The target is acyl carrier protein from an unclassified Flavobacterium: MDKAEFIEKVKEQFLDPVDDLGFDDNFRDFGSYDSLTGMTIMVMIKDEFGYDITEADYRNQKTIQQLFDLVTSRTA

The starting antibody Fv, with heavy (H:) and light (L:) chains each numbered sequentially: VH: QVQLVQSGPEVKKPGTSMKISCKASGFTNDHYLIQWVRQARGQRLEWIGWIHIRKGYTNYAQKFQERVTITRDMSTSTAYMELSSLRSEDTAVYYCAALEDLDIGLEYWGQGTLVTVSS VL: DIQMTQSPSSLSASVGDRVTITCRASQSISNKVNWYQQKPGRAPKLLIYATSNLQSGVPSRFSGSGSGTDFTLTISSLQPEDFATYYCQQITWSQLTFGQGTKLEIK

A model of the two together, with the target as the first chain:
């Protein structure tokens, strides 16, 4: 999965559309992000990459770019 | 006035499956999880898994991964939990509970469904 | 996987006593630790969420504290209606883990 596909899958987890969310934005500041949005992003990562991301590792990532870099480094 | 109403008690034979329902009402939207938890007589609460009602994503406890399927029907706001290959140690009260925020616990619980597995 | 170990598994106390129940996680966890009260034949009732926050409608004699691996539930002045089993719970996106429970009996 490339970075462009990854950000689209992350955007799909939001309750409302977040078309303007970019790779360098803090995704927790967008739309209606809440703890359930975070849970579904973590499930998407498990389903798409087979990576059981910890809450601590997830919490430390502020941007889509950081999250993508972490996920691909753990699954390459 | 959130309310979770579960299907009635069941008696099952070993080796069969059971499927119980949890109908939710009083939520303002479909952005919540339904958790499934069971409790055998005199035992601790044991988590089975959850489903996000809007998104349909599921997550299962490892112990149940190969035997459980959790589904939902968005049009009726109903979650279902099916457990296959039943055995006597699956005899328990099965609860559904709702989670709206990971920072808050399980505030809303169904009444419980007794499932008895006996030959 | 994270395990939650409660102590004691049962206790007897008198009306008016201060009661403390502890819960230990098998590894350091966040403050997302909840406490539930359960009476026979009933679903659990949420008392405390996120370690120390009192759920609406729960009497102020209940309180929670802790961090890391050690968490406590305290009842400052035990009442007759507090006869029940108490469960701690840690919650993450991937796992909900309950303690074994503590049965509180009134002398």

Nothing here comes from binding measurements; every structure and effect is a computed prediction.

## Step 1: L:W93L

If the binder takes on L:W93L, its engagement with the target is expected to be preserved. The CDR-L3 tryptophan lies against target M39, M42, V43 and K46 and hydrogen-bonds to the I53 backbone. Leucine keeps both methionines, reaches Y58 and E55, and bonds to E55 through its backbone. This looks like an even trade, and tryptophan stays.

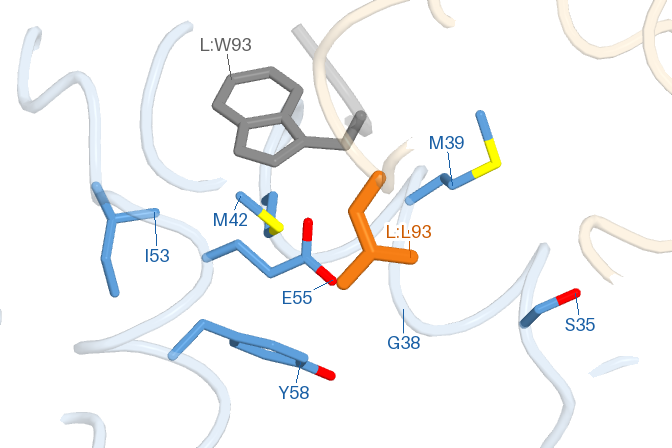
L:W93L near target M39, M42 and E55, with the old side chain gray, the new one orange and target residues blue. Dashes in these pictures mark polar contacts in a single prediction; the discussion ignores those that don't recur across predictions.

## Step 2: H:E100Y and H:L102M

In this binder, H:E100Y with H:L102M is not predicted to alter binding appreciably. In CDR-H3, either residue at H:100 only grazes target L36. Methionine at H:102 keeps leucine's hydrophobic contact with target M39 and adds one with S35. The backbone hydrogen bond to S35 survives, since it needs no particular side chain. Neither replacement is kept.

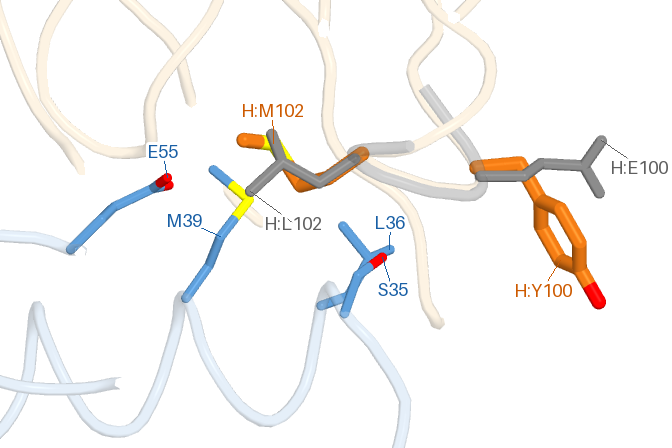
H:E100Y and H:L102M beside target S35, L36 and M39.

## Step 3: H:L99P

The predicted effect of H:L99P is weaker engagement than in the best design so far. Leucine rests on target M39, whereas proline makes no lasting contact and may also constrain the base of CDR-H3. H:L102 picks up target L36, apparently too little to compensate, so H:L99 stays.

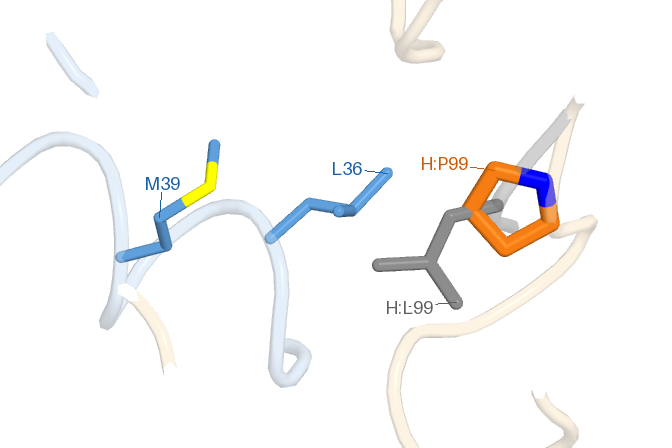
H:L99P with target L36 and M39.

## Step 4: H:Y32D

With H:Y32D applied, binding is predicted to be greatly reduced, and the replacement is dropped. This CDR-H1 tyrosine hardly reaches target L36, yet with aspartate the complex cannot be modelled reliably. Direct contacts don't explain that. The ring may support the loop, or the acidic target may disfavor the added negative charge.

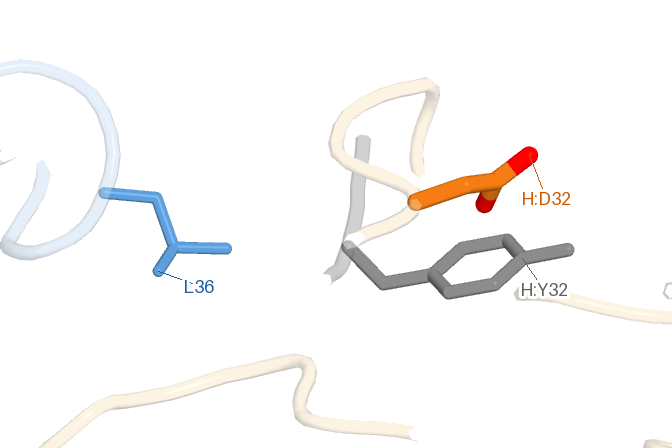
H:Y32D next to target L36.

## Step 5: L:S94L

Due to L:S94L, the modelled interaction is reinforced, making this the best design so far. Serine has no consistent target contact, while leucine just reaches M39 and V43, a nonpolar helical surface that plausibly suits it. Neighbors adjust too: H:L102 gains target L36, L:T92 loosens from E55, and L:W93 loses its bond to the I53 backbone.

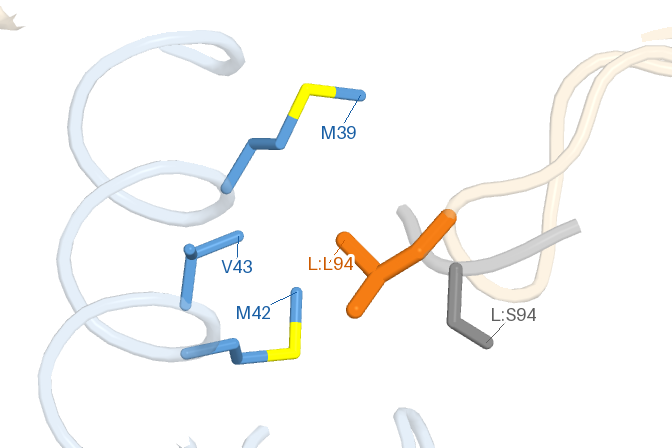
L:S94L facing target M39, M42 and V43.

## Step 6: H:W50F and H:K55H

If the binder is given H:W50F and H:K55H in CDR-H2, it is predicted to bind worse. The smaller ring at H:50 holds target M39 but loses V43. Histidine at H:55 keeps target Q13 and adds T40, but lacks lysine's hydrogen bond to the E12 backbone. Either change could be responsible, and both are discarded.

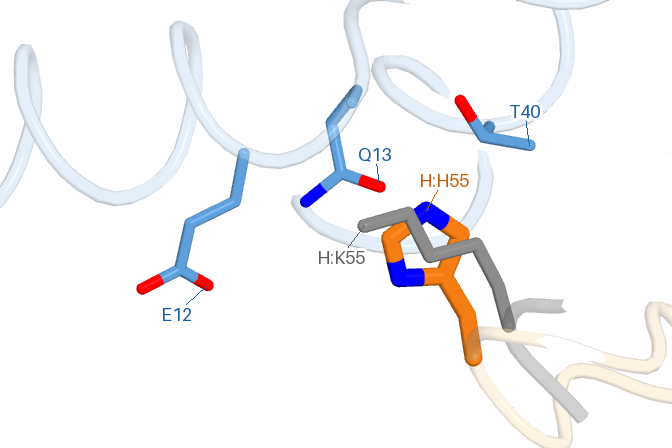
H:K55H among target E12, Q13 and T40.

## Step 7: H:K55N

If the binder takes on H:K55N, its engagement is expected to be enhanced, and this becomes the best design so far. Asparagine exchanges the bond to the target's E12 backbone for one to Q13, a natural partner for a short amide. H:R54 gains a bond to the F14 backbone, while H:Y57 gives up its Q13 bond and T40 contact and meets D47. The F14 bond also appeared in step 6, so the Q13 pairing seems the better explanation.

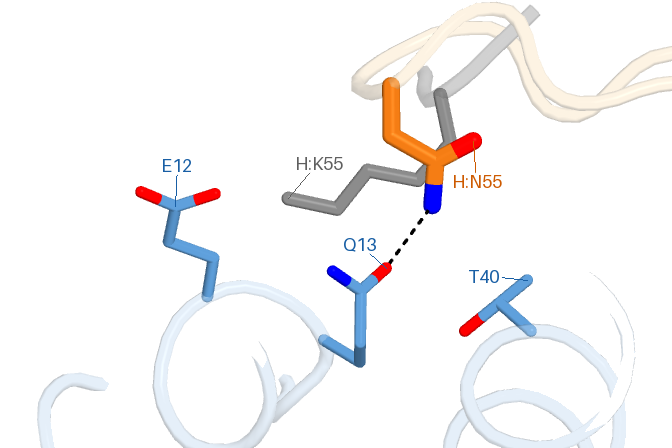
H:K55N with target E12, Q13 and T40.

## Step 8: H:H31Y

In this binder, H:H31Y is expected to reduce binding. The CDR-H1 histidine sits against target L15 and L36 and hydrogen-bonds to D34. Tyrosine keeps both leucines, extends to Q13 and F14, and bonds to T37 and the Q13 backbone, but loses D34. That one partner may matter more than the wider footprint, and histidine stays.

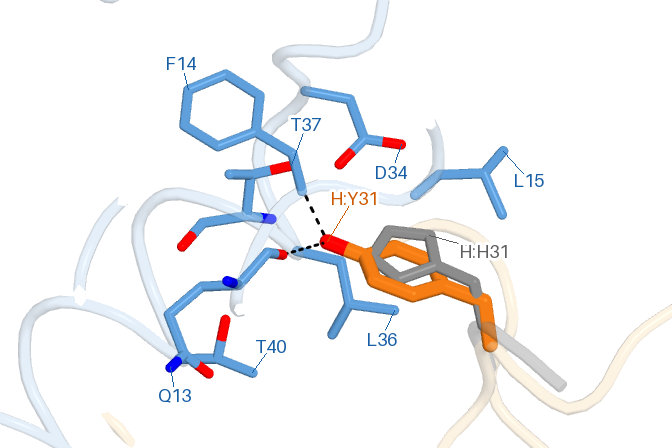
H:H31Y near target L15, D34, L36 and T37.

## Step 9: H:Y57H

For H:Y57H, computed engagement falls below that of the best design so far. Tyrosine spans target V43, M44 and D47. Histidine retains the first two and hydrogen-bonds to D47, but its smaller, more polar ring probably covers this partly hydrophobic patch less well. It is not adopted.

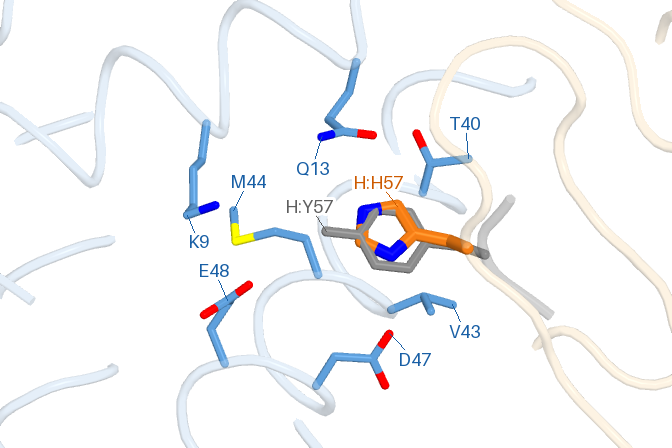
H:Y57H over target V43, M44 and D47.

## Step 10: H:R54N and L:L94K

With H:R54N and L:L94K applied, modelled binding is reduced. Arginine's hydrogen bonds to the backbone of target F14 and L15 disappear, with nothing steady from asparagine in return. Lysine at L:94 leaves target M39, lies along M42 and V43, forms a salt bridge with D52 and bonds to the I53 backbone. Those gains don't rescue the pair, which is dropped.

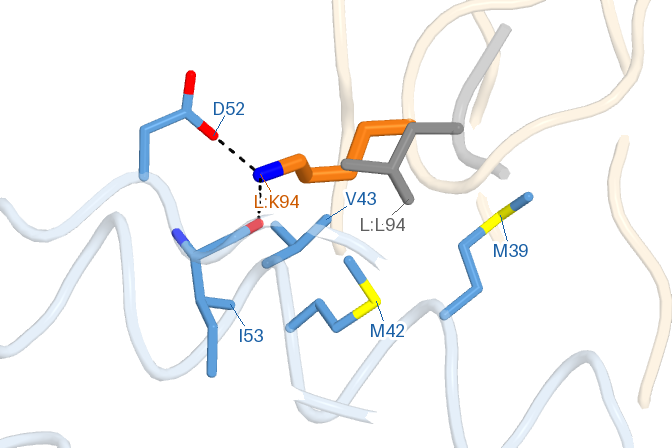
L:L94K with target M42, V43, D52 and I53.

## Step 11: H:R54N

Due to H:R54N alone, the predicted interaction is undermined. Asparagine again loses the bonds to target F14 and L15, probably because it lacks arginine's reach, and L:L94 slips off M39. A new contact between H:N29 and target L15 is not enough, so arginine stays. This replacement could account for the decline in step 10, leaving the lysine's own effect unresolved.

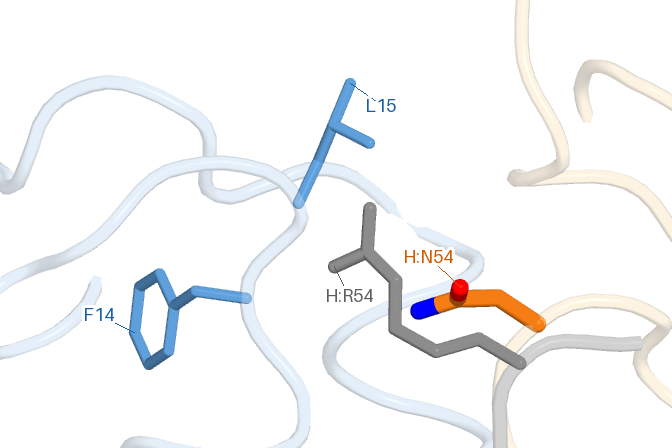
H:R54N beside target F14 and L15.

## Step 12: H:E100K

If the binder is given H:E100K, it is expected to bind about as before. Glutamate and lysine both merely brush target L36. Charge reversal might seem attractive against an acidic protein, but the lysine finds no carboxylate partner, and it is not kept.

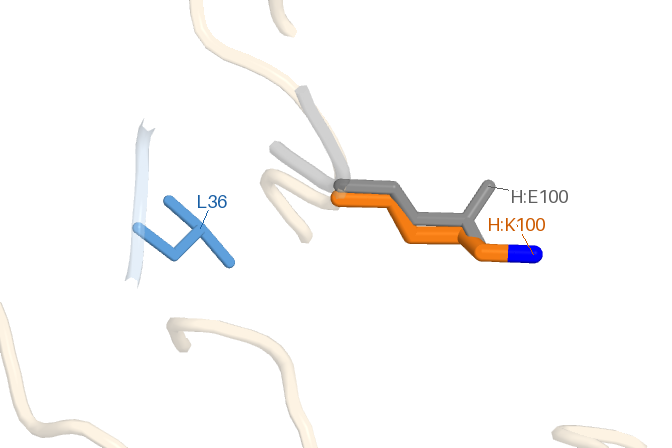
H:E100K near target L36.

## Step 13: L:T92F and L:W93G

If the binder takes on L:T92F and L:W93G, its engagement is predicted to be enhanced, giving a new best design so far. Threonine only skims target E55, whereas phenylalanine lies against E55 and R59 and bonds to R59 through its backbone. Glycine gives up tryptophan's packing on M42 and E55. Meanwhile, L:L94 gains a backbone bond to target E55, L:L96 reaches M39 and H:H52 reaches L36. Removing bulk may let CDR-L3 settle around the new ring, but the credit belongs to the pair.

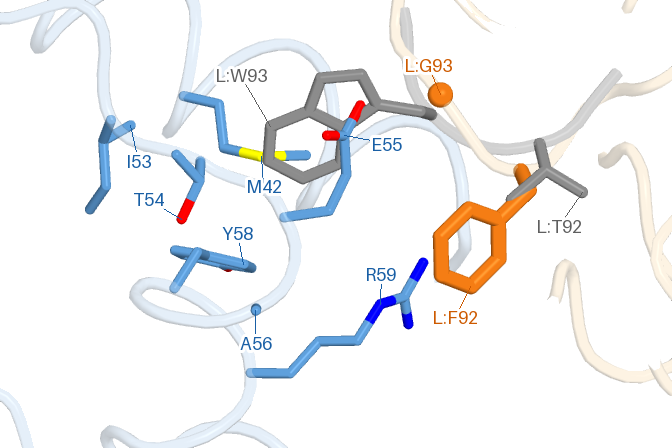
L:T92F and L:W93G near target M42, E55 and R59.

## Step 14: H:D101G

In this binder, H:D101G makes no clear difference to predicted binding. The aspartate sits close to the like-charged target D34. Glycine removes that pairing but only lightly touches S35 and L36. Any repulsion may be mild, or its relief offset by a floppier loop. Aspartate remains.

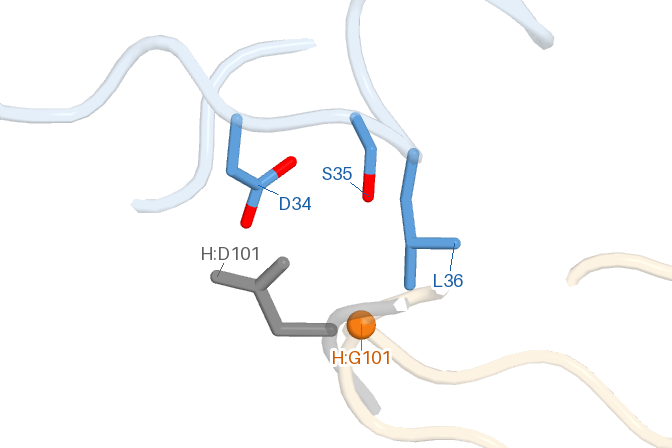
H:D101G with target D34, S35 and L36.

## Step 15: H:L33F

The modelled effect of H:L33F is far weaker engagement, and it is rejected. Leucine in CDR-H1 fits against target L36 and M39. Phenylalanine keeps both and adds T40, while L36 loses H:H52 and gains H:L99. The contacts alone don't explain so large a drop; the rigid ring may crowd the center of the interface.

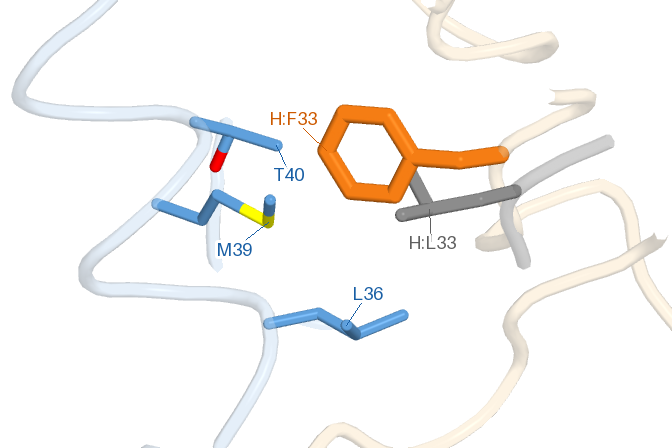
H:L33F against target L36, M39 and T40.

## Step 16: H:Y57L and H:E100D

With H:Y57L and H:E100D applied, binding is expected to be reduced, so neither is kept. Leucine holds target V43 and M44 and adds T40, but loses D47 and the hydrogen bond tyrosine now makes to E48. H:H52 also leaves target L36. Aspartate at H:100, like glutamate, is peripheral. Steps 9 and 12 point to H:57 as the likelier cause, though this pair cannot prove it.

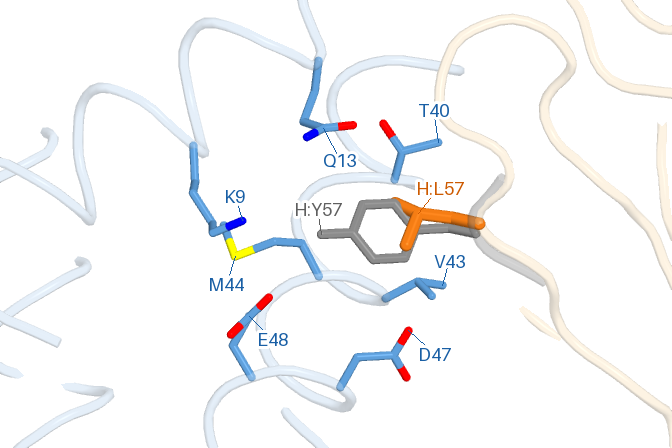
H:Y57L with target T40, V43, M44, D47 and E48.

## Step 17: L:F92Y

Due to L:F92Y, the predicted interaction is essentially undisturbed. Both rings lie against target E55 and R59, with the same backbone bond to R59. The hydroxyl finds no new partner, so phenylalanine stays.

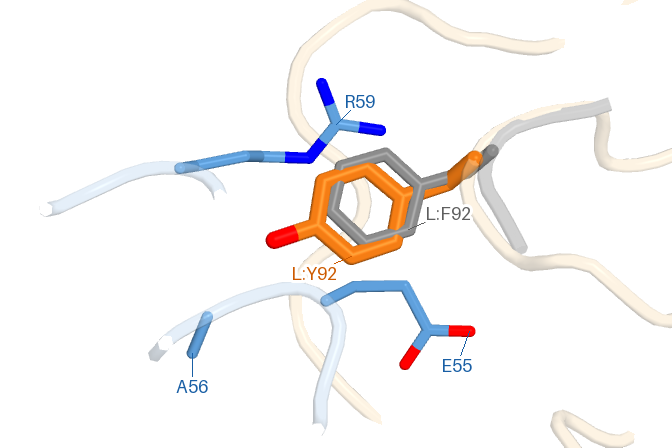
L:F92Y alongside target E55 and R59.

## Step 18: L:L94Y

If the binder is given L:L94Y, it is predicted to bind worse. Tyrosine covers target M39, M42 and V43 as leucine does and adds a hydrogen bond to D52. However, the backbone bonds from L:94 to target E55 and from L:F92 to R59 both vanish, suggesting that the larger ring displaces the loop. Leucine stays.

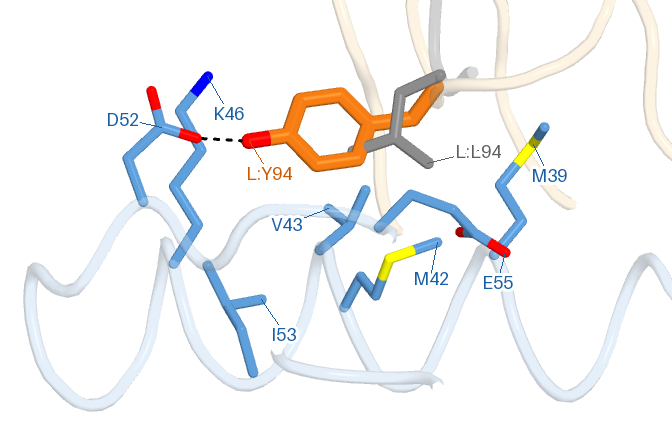
L:L94Y among target M39, M42, V43, D52 and E55.

## The resulting design

The best design overall carries H:K55N, L:T92F, L:W93G and L:S94L: VH: QVQLVQSGPEVKKPGTSMKISCKASGFTNDHYLIQWVRQARGQRLEWIGWIHIRNGYTNYAQKFQERVTITRDMSTSTAYMELSSLRSEDTAVYYCAALEDLDIGLEYWGQGTLVTVSS VL: DIQMTQSPSSLSASVGDRVTITCRASQSISNKVNWYQQKPGRAPKLLIYATSNLQSGVPSRFSGSGSGTDFTLTISSLQPEDFATYYCQQIFGLQLTFGQGTKLEIK

It is predicted to bind far better than the starting antibody, with a confidently modelled interface.

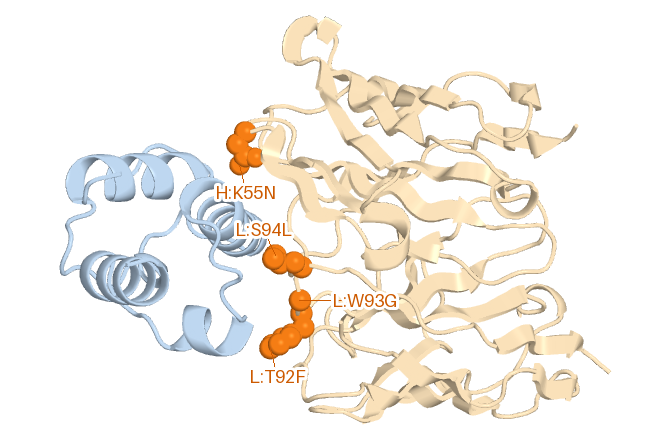
The final complex, with the target pale blue, the binder pale orange and the changed side chains as orange spheres.

## What this target wants

The predictions favor well-fitted hydrophobic cover for the target helix bearing L36, M39, M42 and V43. Leucines at H:33, H:102, L:94 and L:96 supply it alongside H:W50, with H:H52 against target L36 and T40. Leucine is also preferred to proline at H:99.

Around that core, they favor specific polar partners: histidine at H:31 for target D34, a long arginine at H:54 for the F14 and L15 backbone, asparagine at H:55 for Q13, and tyrosine at H:57 spanning V43 to E48. In CDR-L3, phenylalanine or tyrosine at L:92, together with glycine at L:93, suits target E55 and R59. H:100 and H:101 appear tolerant of the replacements tried.

The models argue most strongly against phenylalanine at H:33 and aspartate at H:32. They also discourage shortening H:R54, shrinking H:Y57, and putting tyrosine at H:31 or L:94, where new contacts come at the expense of existing hydrogen bonds.